Antibody substitutions against a Sphingomonas head decoration protein

The target is the head decoration protein from Sphingomonas: MALTPTPYGNNPFQPGVAQDVFIPDQLIADPRLILTHGQRTITGGAYYKRGTVLGRITASNKLTIATAAANDGSQTPVEILADDVDATAGDVNGGTYGGGEFNANAVILGAGITLAAARDALAANRIFLRTPVSAADPT

The starting antibody Fv, numbered sequentially along each chain, is: VH: QVQLQQSGAELVKPGASVKLSCKASGYTLTDSIINWVRQRPEQGLEWIGWILLDEGITQYNEKFKGKATLTTDTSSSTAYMQLSRLTSEDSAVYFCARDRFDKILDYWGQGTLVTVSA VL: DIVMTQSPATLSVTPGDRVSLSCRASQSIFNDLHWYQQKSHESPRLLIKYASESMSGIPSRFSGSGSGSDFTLSINSVEPEDVGVYYCQNADGKPFTFGAGTKLELK

A model of the two together, with the target as the first chain:
């Protein structure tokens, strides 16, 4: 008889609740110390997924995906998008993370933004990208 | 109980340096940020900078670069601020304040009075 | 730097008065605005975070409102122990900046 626990992504009982698929979210590294902003304007004409690293456009104070080629201020990472937003038809309000500890492997970087550059820039806003702790030490 | 215990008052001459301390206790300190704020007589509050207590990562108000240097001693859970080349304009109360990654200064030390006098 | 402008500079009140303290930012800071109270010879005390969220243990007579660049701290019935200076803080820009304060005093 197998003793291995069944992996869980299913709940056999959901009385009165549609299964929102609860897939363990790897973006947040420490849920106790998180700053969330709910009053951000997201621009850029695209669909953006949760975990997108955002820059701020200086002239308008709006956020969009940070890219290295930008020259309007948004080339510098400042916050992380908290939920998927659809800005394809115009600017939308979206929530962001403005502080805390986050999984470096789960963020979404715009064109030309390296993880090292994002880590450095986000740290200025108290957003610290961490890597998972290794269970083994080869040395 | 959260405590930020700051070092005692300093009376120094112009041109001197001083090193102020802020010892943190009563909470989980490994991911703690300490901010430093200056309050000059009859004036408001000025943010100097912050330091991540565990790793020593810092950010400075540009106005205080070259004036203030922030360091930590993680074994004693203490943040330090060195102020260099003091003038009478640097006479103030200097506060340290806790920041739990949320840009909120939710607990403040008692302040350290620095008096620069010839 | 984002300039925070507080008005009035001094507010003379009678206990029981309803008062409002104004704070204006030189550009939008979303709701990244905090209010502090500093009584004579004390450290600042955080009252309201993120424009409107009261800290635990703060009397219910204190409330905050506003977003963008215009913010208000309200005290719906001033008590004698509320005497002190009230500071607003920009927490959006770099550097953090404070207003010059509003001194609340008794007539």
């Amino acid at each position: 008889m197998a003793l291995t626990p069944t992996p869980y992504g299913n709940n056999p009982f959901q009385p009165g609740v549609a299964q929102d698929v609860f897939i363990p979210d790897q973006l947040i590294a420490d849920p106790r110390l998180i700053l969330t902003h709910g009053q951000r304007t997201i621009t850029g004409g695209a669909y953006y997924k949760r975990g997108t690293v955002l820059g701020r456009i200086t002239a308008s104070n709006k956020l969009t995906i940070a890219t290295a080629a930008a020259n309007d201020g948004s080339q510098t990472p400042v916050e992380i998008l908290a939920d998927d937003v659809d800005a394809t038809a115009g600017d939308v309000n979206g929530g962001t993370y403005g502080g805390g500890e986050f999984n470096a492997n789960a963020v979404i970087l715009g064109a030309g933004i390296t993880l090292a550059a994002a880590r450095d820039a986000l740290a200025a806003n108290r957003i610290f990208l961490r890597t998972p702790v290794s269970a083994a030490d080869p040395t | 109980q959260v405590q930020l215990q700051q070092s005692g008052a300093e009376l120094v001459k112009p041109g001197a340096s001083v090193k102020l301390s802020c010892k943190a206790s009563g909470y989980t300190l490994t991911d703690s940020i300490i901010n430093w704020v200056r309050q000059r007589p009859e004036q408001g509050l000025e943010w100097i900078g912050w330091i991540l207590l565990d790793e020593g990562i810092t950010q400075y108000n540009e106005k205080f670069k070259g004036k203030a240097t922030l360091t930590t001693d993680t074994s004693s859970s203490t943040a330090y601020m060195q102020l260099s080349r003091l003038t009478s304009e640097d006479s103030a109360v200097y506060f340290c304040a806790r920041d739990r990654f949320d840009k909120i200064l939710d607990y403040w030390g008692q302040g350290t009075l620095v008096t620069v006098s010839a | 730097d984002i300039v925070m402008t507080q008005s009035p500079a001094t507010l003379s009140v009678t206990p029981g008065d309803r008062v409002s303290l104004s704070c204006r930012a030189s550009q939008s800071i979303f709701n990244d605005l905090h209010w502090y109270q500093q009584k004579s010879h004390e450290s600042p005390r955080l009252l309201i975070k993120y424009a409107s969220e009261s800290m635990s243990g703060i009397p219910s007579r204190f409330s905050g409102s506003g977003s963008g660049s215009d913010f208000t701290l309200s005290i719906n019935s001033v008590e004698p122990e509320d005497v002190g200076v009230y500071y607003c803080q920009n927490a959006d820009g770099k550097p953090f900046t404070f207003g010059a304060g509003t001194k609340l005093e008794l007539k």

All structures and binding effects here come from computation, not experiment.

Problem: What does heavy E55->D in CDR-H2 do to the starting design?

Solution: Predicted binding is essentially unchanged, so E55 stays. Either acid forms a salt bridge with target R130, which suggests that this pairing tolerates a shorter side chain.

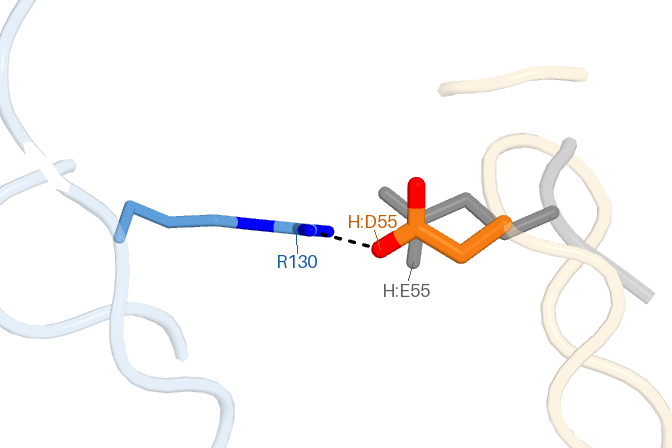
Heavy E55->D is shown with target R130, with the old side chain gray, the new one orange and target residues blue. In every panel, a dashed line is a polar contact in that particular model; the discussion ignores those that don't recur across predictions.

Problem: How does a charge reversal in the same loop, heavy D54->K, fare?

Solution: It is predicted to boost binding and enters the working design. The aspartate has no stable target contact, and the lysine only grazes target E101. A positive charge may suit that acidic neighbor better.

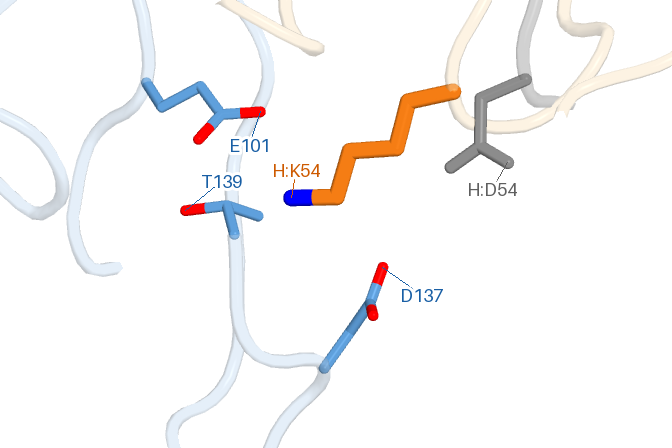
Heavy D54->K is shown with target E101, D137 and T139.

Problem: What comes of adding a hydroxyl to CDR-L1 through light F30->Y?

Solution: The substitution is computed to be favorable and is kept. The ring still rests against target R40 and N61, leaves R56, and gains a hydrogen bond to the N61 backbone. That bond may explain the gain, although light S28 loses a hydrogen bond to the same residue.

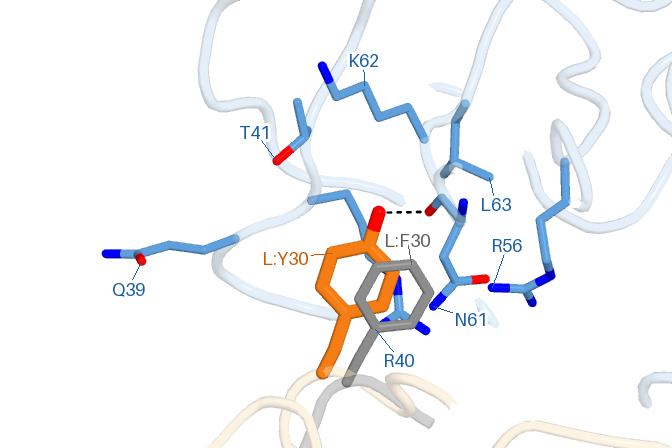
Light F30->Y is shown with target residues including R40, R56 and N61.

Problem: What follows from heavy K103->N / light K94->I, in CDR-H3 and CDR-L3?

Solution: Together they are predicted to diminish binding, and both are dropped. Heavy K103 lies against target L35, N125 and R126, whereas asparagine offers only a hydrogen bond to R126. Light 94 goes from no stable contact to brushing target A124 and N125. Lost packing is a plausible cause, but this round does not separate the substitutions.

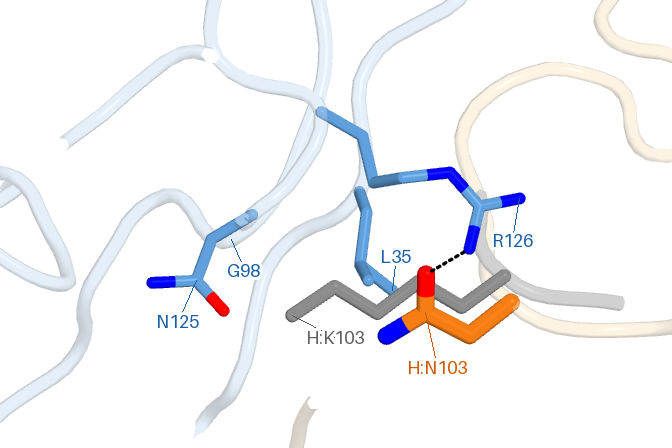
Heavy K103->N is shown with target L35, G98, N125 and R126.

Problem: How does the working design respond to larger side chains in those loops, heavy D99->E / light F96->W?

Solution: The pair is computed to be favorable and is carried forward. Glutamate keeps the salt bridge to target R126 and adds close contact with it, while tryptophan takes over from phenylalanine against that arginine. Heavy N35 loses its hydrogen bond there. A snugger enclosure of target R126 may be responsible, though neither substitution can be credited alone.

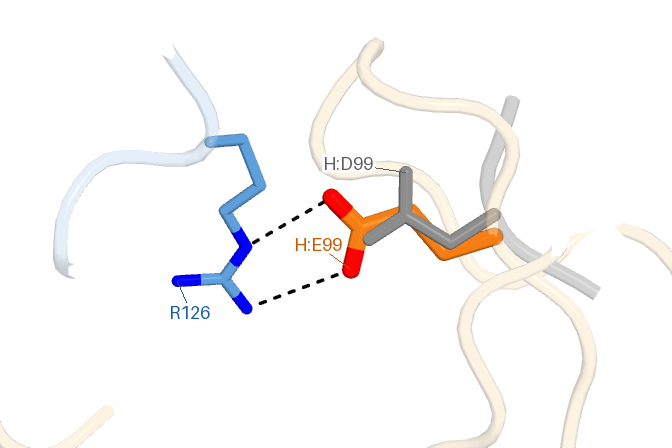
Heavy D99->E is shown with target R126.

Problem: What happens when heavy R100->L removes a charge from CDR-H3?

Solution: The computed effect is neutral, and R100 remains. Arginine leans on target L33, which leucine hardly reaches. New light-chain contacts with target Q39, T41 and N61 may offset the loss.

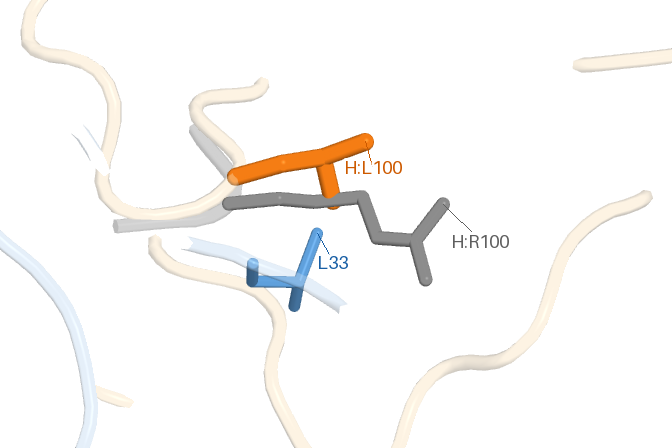
Heavy R100->L is shown with target L33.

Problem: What does lengthening an acid in CDR-L1, light D32->E, do?

Solution: It is predicted to diminish binding, so D32 is retained. Both acids pair with target R40, but glutamate also presses against H37 and sits near the like-charged E79. Heavy W50 loses contact with target A124, and heavy K103 with target G98 and N125. The extra length may therefore disturb the wider fit.

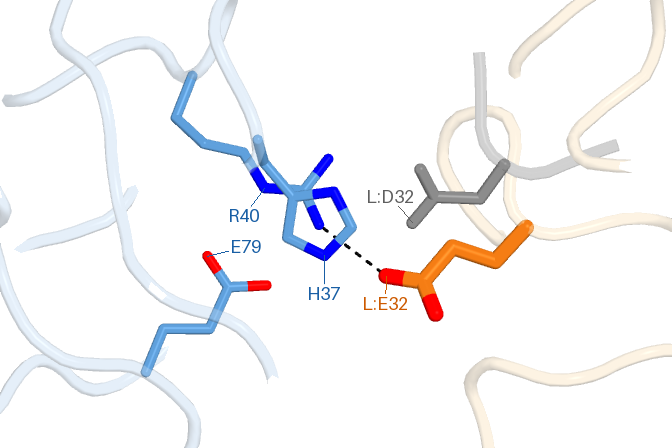
Light D32->E is shown with target H37, R40 and E79.

Problem: How does light E53->S in CDR-L2 fare?

Solution: Predicted binding holds level, and the substitution is not kept. Neither side chain makes a lasting contact with the target, so there is probably little to gain or lose.

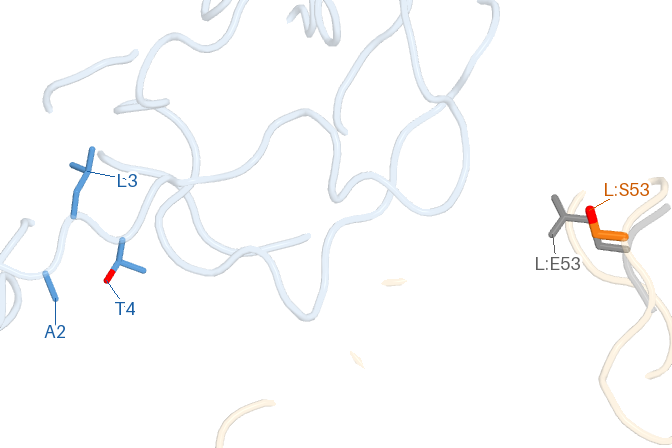
Light E53->S is shown with target A2, L3 and T4.

Problem: What is the effect of heavy N35->K in CDR-H1?

Solution: It is computed to be unfavorable and is discarded. Asparagine now only skims target R126, while lysine puts a positive charge beside it. Repulsion likely outweighs a new salt bridge between heavy K54 and target E101.

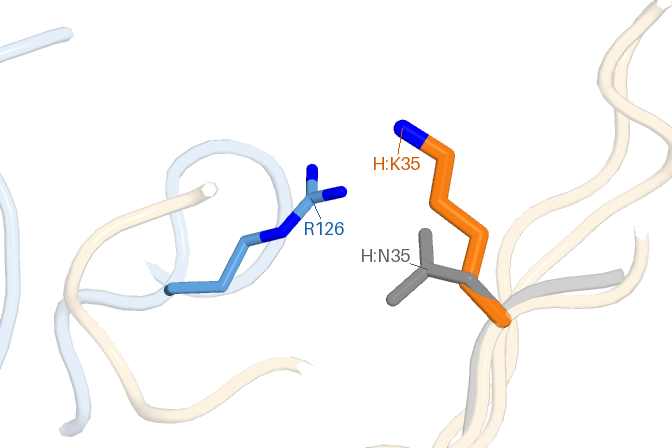
Heavy N35->K is shown with target R126.

Problem: What happens when light D92->S takes an acid out of CDR-L3?

Solution: Binding is predicted to stay about the same, so the working design is unchanged. Aspartate forms salt bridges with target R40 and R56 but lies near the acidic E79, whereas serine merely brushes target N61. Lost attraction and relieved repulsion may roughly cancel.

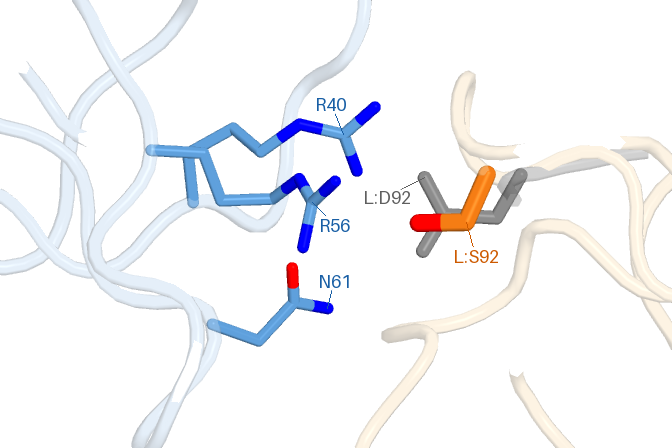
Light D92->S is shown with target R40, R56 and N61.

Problem: How does exchanging one basic residue for another, heavy K103->R, turn out?

Solution: The exchange is predicted to diminish binding, and lysine stays. It fits against target L35, N125 and R126 and hydrogen-bonds to the G98 backbone. Arginine trades all this for a hydrogen bond to target H37 and a place near the positive R40. Its bulkier tip apparently cannot use the same niche.

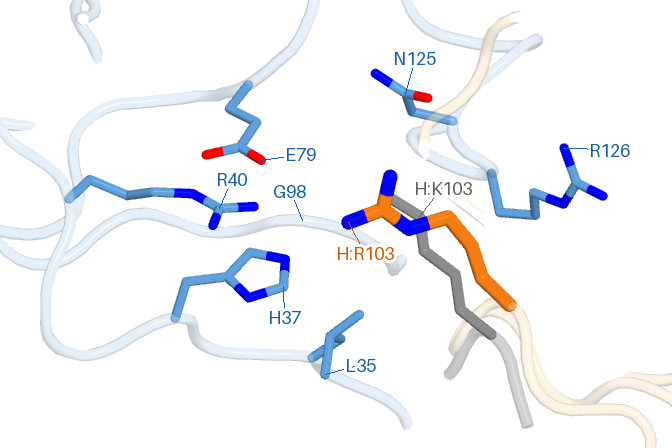
Heavy K103->R is shown with target residues including L35, H37, R40 and G98.

Problem: What results from heavy I33->Y / heavy E99->H, which put rings into CDR-H1 and CDR-H3?

Solution: The pair is computed to be strongly unfavorable and is rejected. Beforehand, heavy I33 contacts target R126 and F128, and heavy E99 forms its salt bridge with target R126. Afterward the antibody cannot be placed reliably, so the new contacts are unknown. Crowding and the missing negative charge are both possible causes.

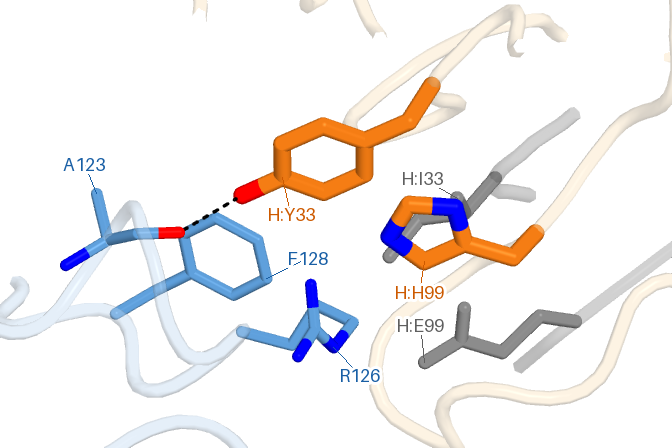
Heavy I33->Y / heavy E99->H is shown with target A123, R126 and F128.

Problem: What does a hydrophobic side chain in CDR-L3, light D92->L, bring?

Solution: It is predicted to boost binding and joins the working design. Leucine gives up the salt bridges to target R40 and R56, removes the charge near E79, and settles against R56. Light Q27 also gains a hydrogen bond to target N61. Since serine removes the charge without benefit, the added nonpolar contact is the likelier explanation.

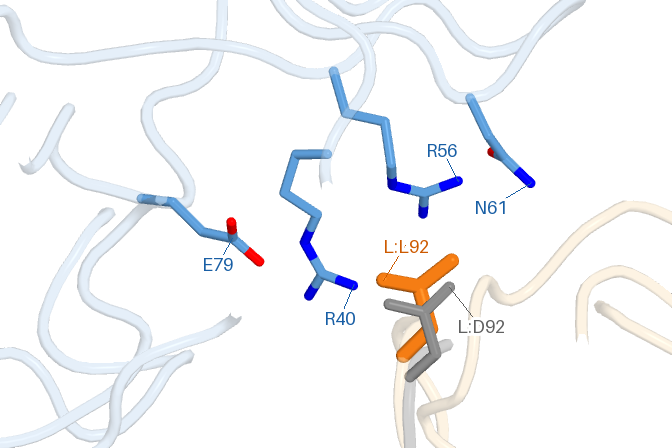
Light D92->L is shown with target R40, R56, N61 and E79.

Problem: What follows from shortening two acids, heavy E55->D / heavy E99->D?

Solution: This round is computed to be unfavorable, so both glutamates stay. The salt bridges to target R130 and R126 survive, but heavy 99 loses its close fit against R126. Heavy N35 regains its hydrogen bond, and heavy K54 pairs with target E101. Because heavy E55->D alone is neutral in the starting design, position 99 is the more probable cause.

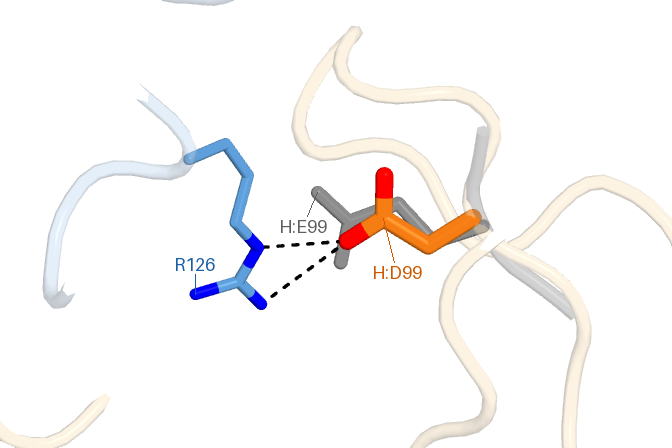
Heavy E99->D is shown with target R126.

Problem: How does moving a side-chain branch, heavy I33->L, affect the design?

Solution: Little change in binding is predicted, and I33 is retained. Leucine keeps the contact with target R126 but loses that with F128, perhaps tolerably because other heavy-chain residues cover that ring.

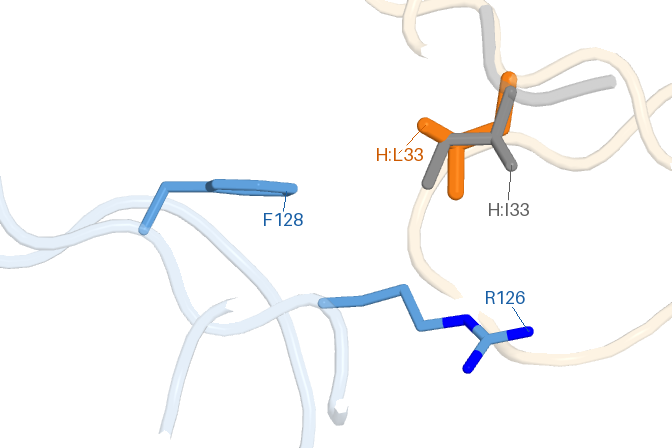
Heavy I33->L is shown with target R126 and F128.

The best design carries heavy D54->K / heavy D99->E / light F30->Y / light D92->L / light F96->W and has a confidently modelled interface. It is predicted to bind far better than the start, and its sequence is: VH: QVQLQQSGAELVKPGASVKLSCKASGYTLTDSIINWVRQRPEQGLEWIGWILLKEGITQYNEKFKGKATLTTDTSSSTAYMQLSRLTSEDSAVYFCARERFDKILDYWGQGTLVTVSA VL: DIVMTQSPATLSVTPGDRVSLSCRASQSIYNDLHWYQQKSHESPRLLIKYASESMSGIPSRFSGSGSGSDFTLSINSVEPEDVGVYYCQNALGKPWTFGAGTKLELK

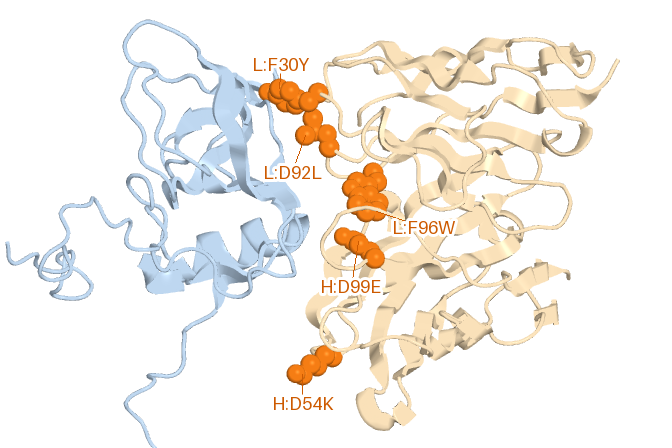
The final complex is shown with the target pale blue, the binder pale orange and the side chains that differ from the start as orange spheres.

The predictions favor enclosing target R126 with a long acid at heavy 99 and hydrophobic side chains at heavy I33, heavy W50 and light W96, the last tested only alongside heavy E99. Target F128 is covered by nonpolar heavy I33, W50, L52, I57 and F101. Heavy 103 does best as lysine, reaching the backbone of target G98 and N125. Either acid at heavy 55 serves target R130, and lysine is preferred to aspartate at heavy 54.

Around target R40, R56 and N61, the predictions favor tyrosine at light 30, a short acid at light 32 and leucine at light 92. They argue against lysine at heavy 35, arginine at heavy 103, glutamate at light 32, and combining tyrosine at heavy 33 with histidine at heavy 99.